# Fitting an antibody to the Src-like-adapter SH2 domain

This site on the SH2 domain of human Src-like-adapter sets positively charged side chains beside aromatic and aliphatic ones. A binder has to cover the greasy surface without leaving buried charges unpaired.

Target sequence: WLFEGLGRDKAEELLQLPDTKVGSFMIRESETKKGFYSLSVRHRQVKHYRIFRLPNNWYYISPRLTFQCLEDLVNHYSEVADGLCCVLTTPC

Starting antibody Fv: VH: QVQLVQSGAEVKKPGASVKVSCKAFGYTFTSYAIHWVRQAPGQGLEWVGWIFISLGFTKYAQKFQGRVTMTRDTSISTAYMELSRLRSDDTAVYYCARLVVNPPRTDEGVWGQGTMVTVSS VL: DIQMTQSPSSVSASVGDRVTIACRASQDIDDLLNWYQQRPGKAPQLLIYAADELRSGVPSRFSGSGSGTDFTLTINSLQPEDFATYYCQQSWDQSFTFGGGTKLEIK

Folding the sequences together gives this model.
């Protein structure tokens, strides 16, 4: 589910392919800013969420909940939407 | 009834420091970041920085780096902003706020009432 | 830093008019753009988050659109209480930059 150097427009193109289902998602690293991640999720439309880094190298989307690694973040949001547009279901 | 209540107005001379407090009510203080935003008279909003309450991490806007310190006391649910080496162009209303960071399902934007800081000779 | 440019800086309009305010980011910020309303002497209040999501309790005459770098706030059928200053603000990079503001004045 992790894509390096993939932009928002390409992520939307991939997540809008006809066989893509609700909750299909990817994590992408910014083309221009290394270490900057975003989560892209297909619901009715594709939604994008910044994944922020803390100085201790933990990750968060919302300050209510922090994660040690991207895998833990994906596992959490695969179990509960918790403010996202839907739960994460299928890696793109 | 989420609420942020700030300390009262301050009048300072150039070169002094000011410390503004922001007390949180009605929510779990440690679950959010607190942002500080200022507004000079007749001017727009200017982001000063934020503090990640649970962990104490901070980030400051470049122009305030080295002059601003943000802290919190979780035992009294209070955030603080201290600005040093004040000059007349630091005269502004200073707000604390919970700003919306990502698209949340709930609307969490909450602002304090503002604290006027006047810097004059 | 991400710069946010609003236009126009001010606009005069009458009750019942439709007004459009533009905001441009210096880089792609996805849809991580918020709109605030500030009435004189008051703290700013959130109107719209995620470019097009209305905050609970905000009248449906307010709408937002855009993604990437170009964003728009639209107010349909202006009411007397809508005369205020409007700010866009990005939340993409944790520096939380505001636009310069657009003052909406009664004509």
């Amino acid at each position: 589910w992790l894509f390096e150097g993939l932009g928002r427009d390409k992520a939307e193109e991939l997540l809008q392919l006809p066989d893509t289902k609700v909750g299909s998602f990817m994590i992408r690293e910014s083309e221009t800013k290394k270490g900057f991640y975003s989560l892209s999720v297909r619901h009715r439309q594709v939604k994008h969420y910044r994944i922020f880094r803390l100085p201790n190298n933990w990750y968060y989307i919302s300050p209510r909940l922090t994660f040690q690694c991207l895998e833990d973040l994906v596992n959490h949001y695969s179990e509960v939407a918790d403010g996202l547009c839907c739960v994460l279901t299928t890696p793109c | 009834q989420v609420q942020l209540v700030q300390s009262g107005a301050e009048v300072k001379k150039p070169g002094a420091s000011v410390k503004v407090s922001c007390k949180a009510f009605g929510y779990t203080f440690t679950s959010y970041a607190i942002h500080w935003v200022r507004q000079a008279p007749g001017q727009g909003l200017e982001w000063v920085g934020w503090i990640f309450i649970s962990l104490g991490f901070t980030k400051y806007a470049q122009k305030f780096q080295g002059r601003v310190t943000m802290t919190r006391d979780t035992s009294i649910s209070t955030a603080y902003m201290e600005l040093s080496r004040l000059r007349s162009d630091d005269t502004a209303v200073y707000y604390c706020a919970r700003l919306v960071v990502n698209p949340p399902r709930t609307d969490e934007g909450v602002w304090g009432q503002g604290t006027m800081v006047t810097v004059s000779s | 830093d991400i710069q946010m440019t609003q236009s126009p800086s001010s606009v005069s309009a009458s009750v019942g008019d439709r007004v459009t305010i533009a905001c441009r980011a210096s880089q792609d910020i996805d849809d991580l753009l918020n709109w605030y309303q500030q009435r004189p002497g008051k703290a700013p209040q959130l109107l719209i988050y995620a470019a097009d999501e209305l905050r609970s309790g905000v009248p449906s005459r307010f709408s937002g659109s855009g993604s990437g770098t170009d964003f728009t706030l639209t107010i349909n059928s202006l009411q007397p209480e809508d005369f205020a200053t409007y700010y866009c603000q990005q939340s993409w990079d944790q520096s939380f930059t505001f636009g310069g503001g657009t003052k909406l004045e009664i004509k």

All structures and outcomes here are computed, from predicted complexes assessed at the interface, and none is measured. Antibody residues are marked HC (heavy chain) or LC (light chain), unmarked residues are the target's, and numbering is sequential along each chain. Each round mutates the baseline, the best design so far.

## HC Trp50Val and LC Gln94Val

What do valines in CDR-H2 and CDR-L3 do?

They come out far behind in the prediction. HC Trp50 grazes Leu54 and Tyr60, which valine cannot reach, and LC Val94 loses glutamine's hydrogen bond to Tyr60. HC Phe52 and HC Phe57 also lose contacts, so the tryptophan may brace them, though neither mutation is isolated.

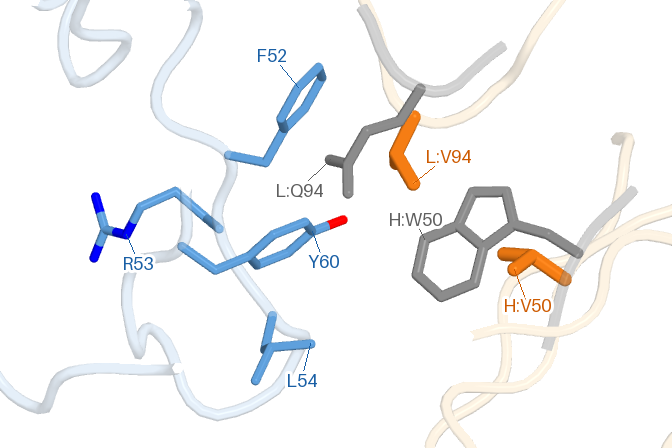
LC Gln94Val and HC Trp50Val (old side chains gray, new orange) beside target Phe52, Leu54 and Tyr60 (blue). The close-ups each come from a single predicted structure, whose polar contacts are dashed; a bond that most other predictions lack is treated as absent in the text.

## LC Gln94Asp

How does aspartate fare at this CDR-L3 position?

It comes out level with the baseline. The Tyr60 hydrogen bond goes and contact with target Phe52 fades. Neighbours may compensate: LC Phe96 meets that ring, and LC Asp93 pairs with Lys33.

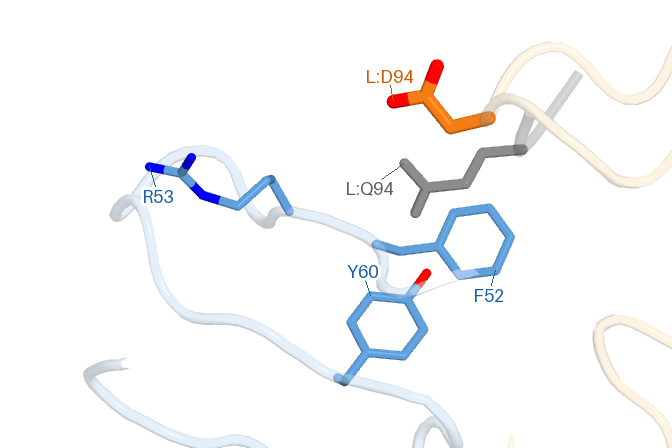
LC Gln94Asp beside target Phe52, Arg53 and Tyr60.

## HC Pro104Leu and LC Asp31Ser

What follows from leucine in CDR-H3 and serine in CDR-L1?

The pair comes out ahead in the prediction and becomes the baseline. Where proline only skims Gly83, HC Leu104 lies against Tyr49, Ser62 and Gly83. LC Ser31 trades a faint touch on His48 for contact with Arg8, which gains a salt bridge to LC Asp52. Extra buried nonpolar surface plausibly helps, but either mutation could be responsible.

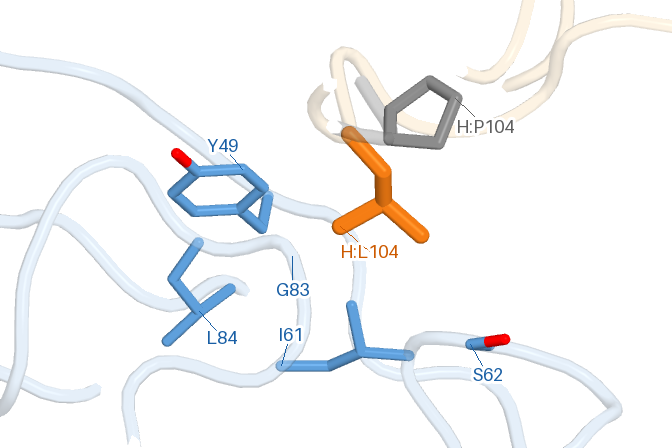
HC Pro104Leu with target Tyr49, Ser62 and Gly83.

## HC Tyr32Val and HC Asn102Phe

What if CDR-H1 gives up a ring and CDR-H3 gains one?

The design falls behind. HC position 32 brushes Pro63 either way. HC Phe102 keeps asparagine's packing but cannot make its hydrogen bonds to the Arg50 and Ile61 backbone, and leaving those groups unpaired is a likely cost.

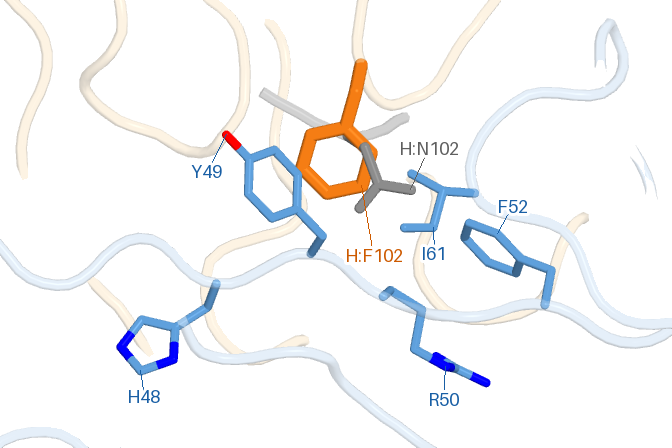
HC Asn102Phe with target Tyr49, Arg50 and Ile61.

## HC Arg105Lys and LC Ser31Asp

How does lysine in CDR-H3 combine with aspartate's return to CDR-L1?

The prediction hardly moves, so the baseline stands. Lysine keeps the backbone hydrogen bond to Gly83, and LC Asp31 adds a salt bridge to Arg8. Undoing the serine without evident cost suggests that HC Leu104 drives the earlier gain.

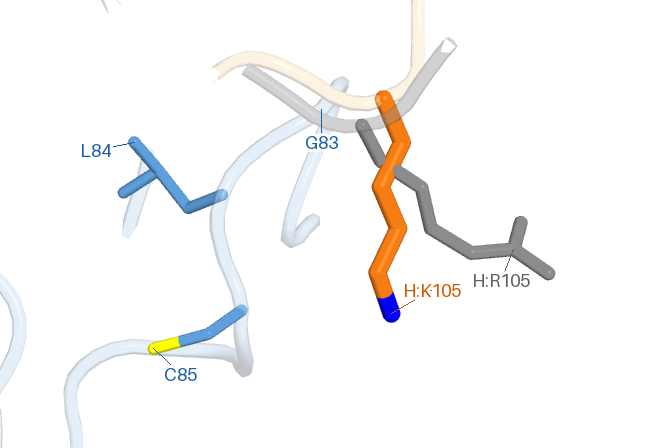
HC Arg105Lys near target Gly83, Leu84 and Cys85.

## HC Pro103Leu and LC Glu53Ile

Do branched, greasy side chains suit these CDR-H3 and CDR-L2 positions?

Together they come out behind. Leucine rests on Tyr49 as proline does, but isoleucine forfeits the Lys47 salt bridge. HC Arg105 also loses its backbone bond to Gly83, perhaps because proline helps shape the loop.

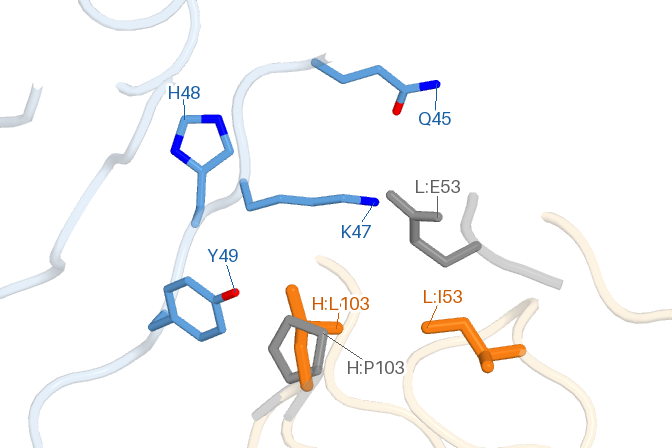
HC Pro103Leu and LC Glu53Ile beside target Lys47 and Tyr49.

## LC Glu53Tyr and LC Gln94Asp

What about tyrosine in CDR-L2, with aspartate in CDR-L3?

This round ends about even. Tyrosine also gives up the salt bridge, but it leans on Lys47 and hydrogen-bonds to the His48 backbone, which may repay the loss. LC Asp94 drops glutamine's bonds to Arg53 and Tyr60.

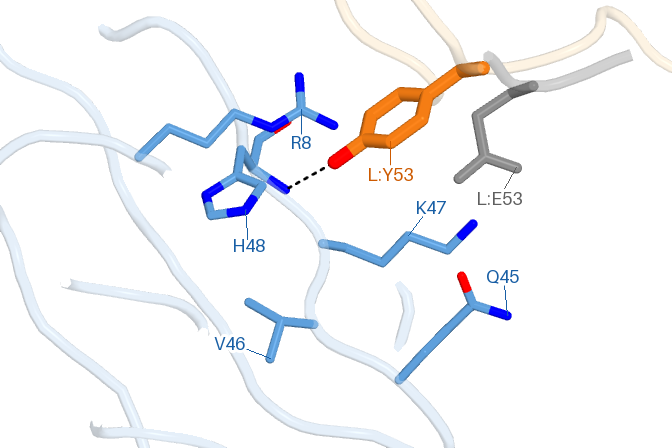
LC Glu53Tyr with target Lys47 and His48.

## HC Ser31Asp

What does a negative charge in CDR-H1 change?

It comes out slightly ahead in the prediction and joins the baseline. Both residues touch Arg64 and share a backbone hydrogen bond with it, so the contacts do not explain the gain. Longer-range attraction to the arginine is possible, though no salt bridge appears.

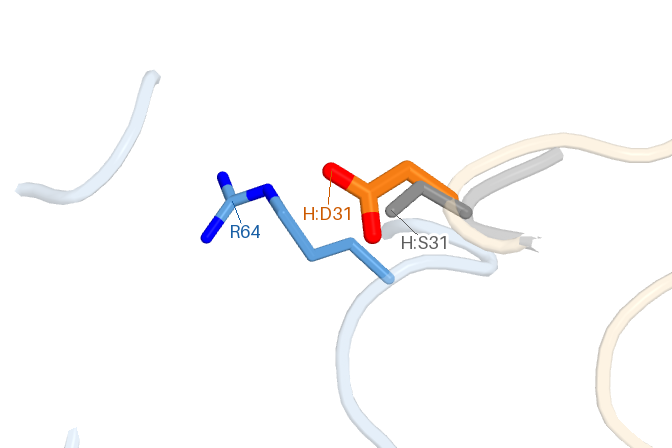
HC Ser31Asp beside target Arg64.

## HC Phe52Trp and HC Ser54Val

How does CDR-H2 respond to more bulk?

The prediction puts it far behind. Tryptophan gains a hydrogen bond to the Pro63 backbone but loses phenylalanine's contact with Tyr60, while valine loses serine's light touch on Pro63. The distant salt bridge between LC Asp30 and Arg28 also disappears, hinting that the antibody sits differently.

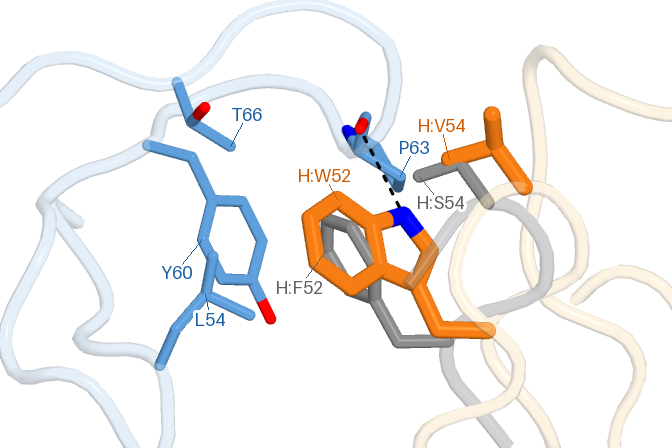
HC Phe52Trp and HC Ser54Val with target Leu54, Tyr60, Pro63 and Thr66.

## HC Arg105Lys and LC Gln94Asp

What happens when these CDR-H3 and CDR-L3 mutations meet?

They roughly tie with the baseline. The Gly83 bond survives, as expected of one made through the backbone. Aspartate again loses the Tyr60 bond, which therefore seems dispensable.

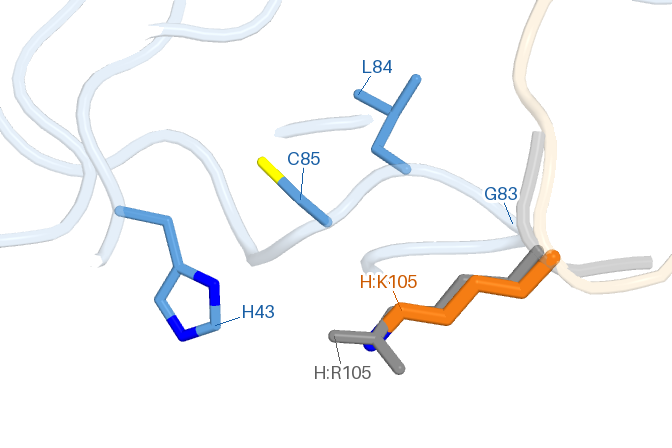
HC Arg105Lys beside target His43, Gly83 and Cys85.

## LC Asp30Trp and LC Leu32Glu

Can acidic and hydrophobic side chains trade places in CDR-L1?

This version comes out behind. Tryptophan spreads over Arg28, Glu29, Ser30 and Ser38 but sacrifices the Arg28 salt bridge. Glutamate touches Arg50 as leucine does, without pairing with its charge. The added surface apparently cannot offset poorer charge matching.

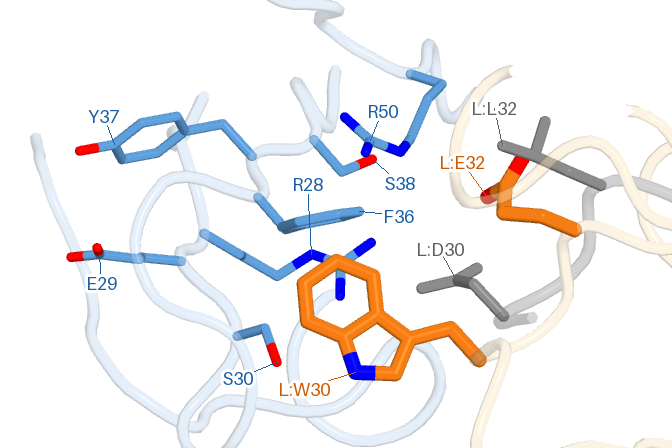
LC Asp30Trp and LC Leu32Glu with target Arg28, Ser30, Ser38 and Arg50.

## HC Ala33Ile and HC Val101Leu

What comes of larger aliphatic residues in CDR-H1 and CDR-H3?

The design moves ahead in the prediction, and both mutations enter the baseline. Alanine scarcely reaches Pro63, whereas HC Ile33 presses against it and Tyr60. HC Leu101 keeps valine's contact with target Phe52 and extends to Pro63. Together they probably fill space around this hydrophobic patch, though their separate shares are unknown.

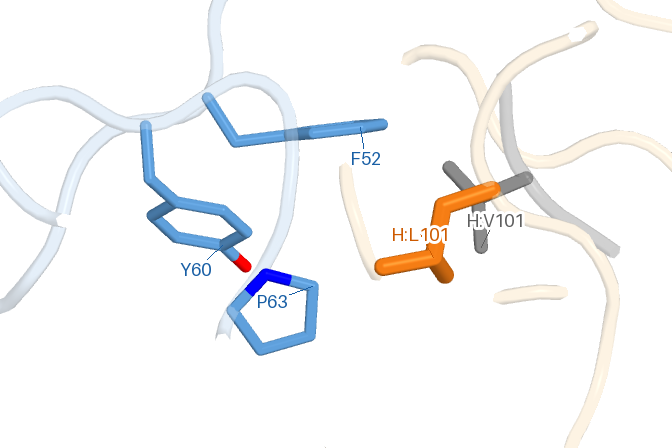
HC Val101Leu with target Phe52, Tyr60 and Pro63.

## HC Arg105Lys and HC Glu108Lys

Do two lysines in CDR-H3 make a difference?

The result is essentially unchanged. HC Lys105 keeps the Gly83 bond and touches Cys85 in place of arginine's hydrogen bond there. HC position 108 has no lasting target contact with either charge, which may explain its indifference.

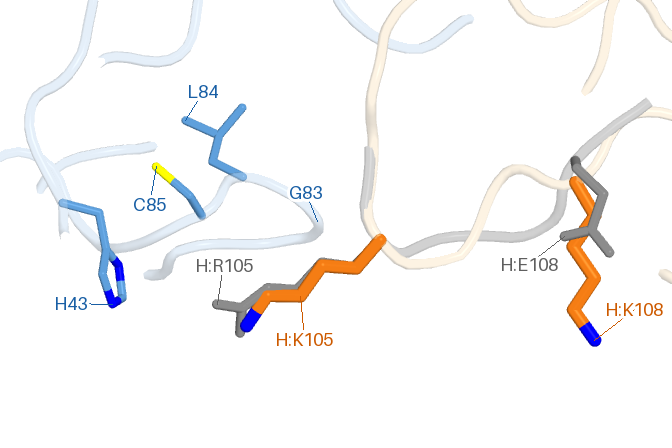
HC Arg105Lys and HC Glu108Lys, shown with target Gly83 and Cys85.

## LC Trp92Thr

What if a large ring in CDR-L3 becomes a small polar group?

The mutant keeps pace with the baseline. Tryptophan's packing against Ser30, Phe36 and Arg50 gives way to contact with Lys33, while this position's backbone still hydrogen-bonds to Arg50. The ring seems to contribute less than its size suggests.

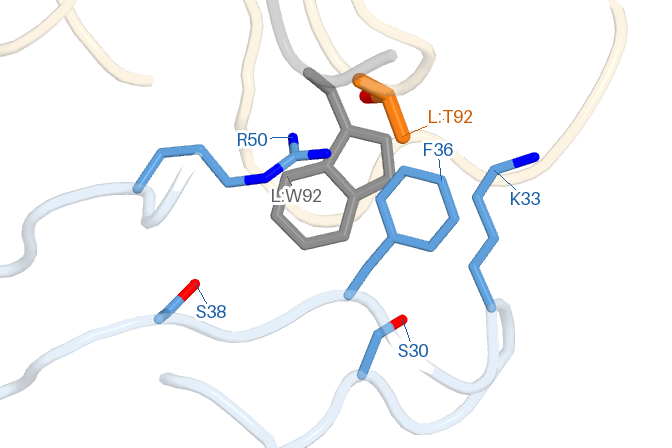
LC Trp92Thr with target Ser30, Lys33, Phe36 and Arg50.

## HC Ile53Val and HC Arg105Lys

How do conservative swaps in CDR-H2 and CDR-H3 fare?

They land neither ahead nor behind. HC position 53 does not engage the target in either form, and lysine again preserves the Gly83 backbone bond.

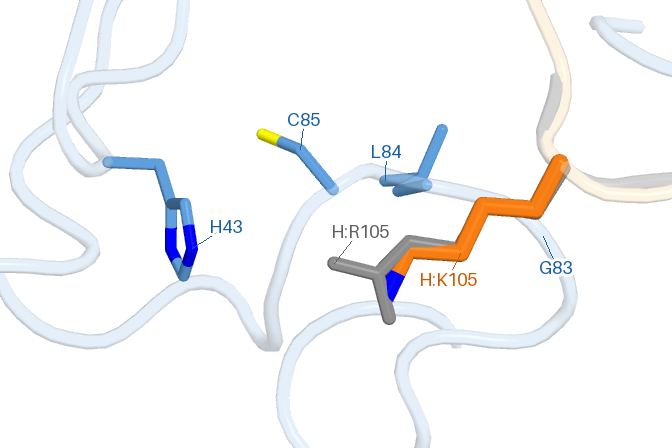
HC Arg105Lys with target Gly83, Leu84 and Cys85.

## HC Phe52Trp and LC Ser31Glu

What does the CDR-H2 tryptophan do alongside glutamate in CDR-L1?

The combination comes out behind. Tryptophan retains phenylalanine's partners, but HC Ile33 loses Tyr60 and HC Phe57 loses Asn56, suggesting crowding. Glutamate replaces serine's hydrogen bond to Arg8 with a salt bridge, yet approaches the like charge of Glu12. Either mutation could carry the cost.

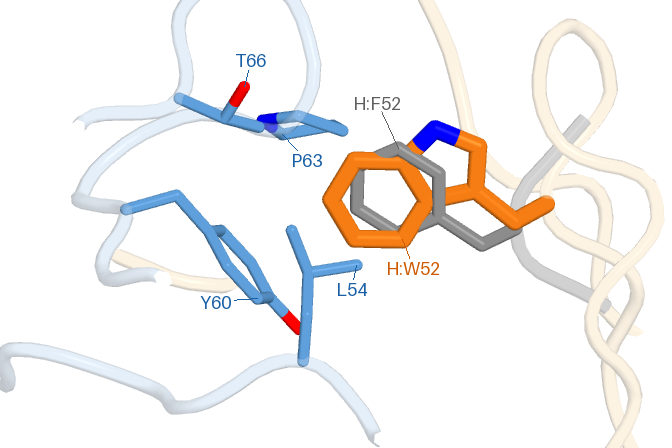
HC Phe52Trp among target Leu54, Tyr60, Pro63 and Thr66.

## HC Arg105Ala and LC Gln94Ala

What happens when these CDR-H3 and CDR-L3 side chains shrink to alanine?

The prediction stays level, and the baseline is kept. Hydrogen bonds to the Cys85 and Arg53 backbone vanish, while HC Ala105 still bonds to Gly83 through its own backbone. Neither long side chain appears essential.

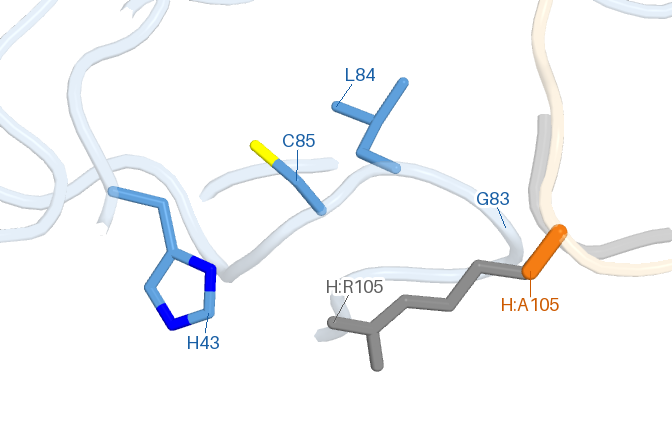
HC Arg105Ala near target Gly83 and Cys85.

## HC Ser31Asp, Ala33Ile, Val101Leu and Pro104Leu, with LC Asp31Ser

The best design overall carries these mutations. It comes out far ahead of the start in the prediction, with a confidently modelled interface.

Its sequence: VH: QVQLVQSGAEVKKPGASVKVSCKAFGYTFTDYIIHWVRQAPGQGLEWVGWIFISLGFTKYAQKFQGRVTMTRDTSISTAYMELSRLRSDDTAVYYCARLVLNPLRTDEGVWGQGTMVTVSS VL: DIQMTQSPSSVSASVGDRVTIACRASQDIDSLLNWYQQRPGKAPQLLIYAADELRSGVPSRFSGSGSGTDFTLTINSLQPEDFATYYCQQSWDQSFTFGGGTKLEIK

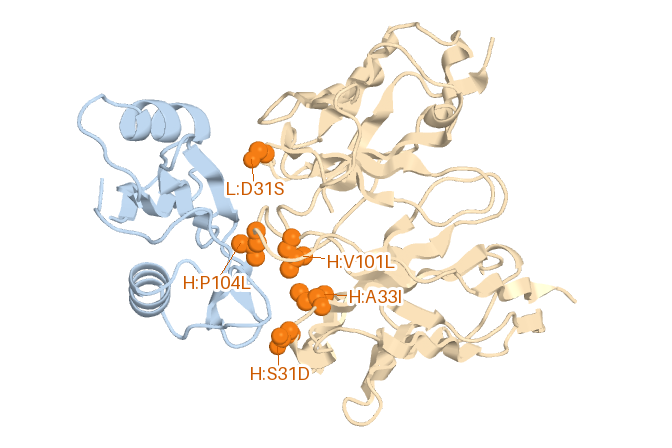
The final complex, with the target pale blue, the antibody pale orange and the mutated side chains as orange spheres.

What, then, does this target want from a binder?

The predictions favor fitted hydrophobic side chains: HC Ile33 and HC Leu101 on the patch formed by target Phe52, Tyr60 and Pro63, HC Leu104 against Tyr49, and HC Phe52 and HC Phe57 around Leu54. Among these, they appear to prefer a small hydrogen-bonding residue, HC Asn102, facing the target backbone. Near the basic residues, they favor LC Asp30 at Arg28, glutamate or tyrosine at LC position 53 by Lys47 and, slightly, HC Asp31 by Arg64.

HC position 105 and LC position 92, which keep their backbone bonds, tolerate the replacements tried, and LC position 94 accepts aspartate or alanine. The predictions disfavor shrinking HC Trp50, enlarging HC Phe52, and swapping paired polar groups for hydrophobic ones that leave the target's partners unmatched, although each of these cautions rests on mutations made in pairs.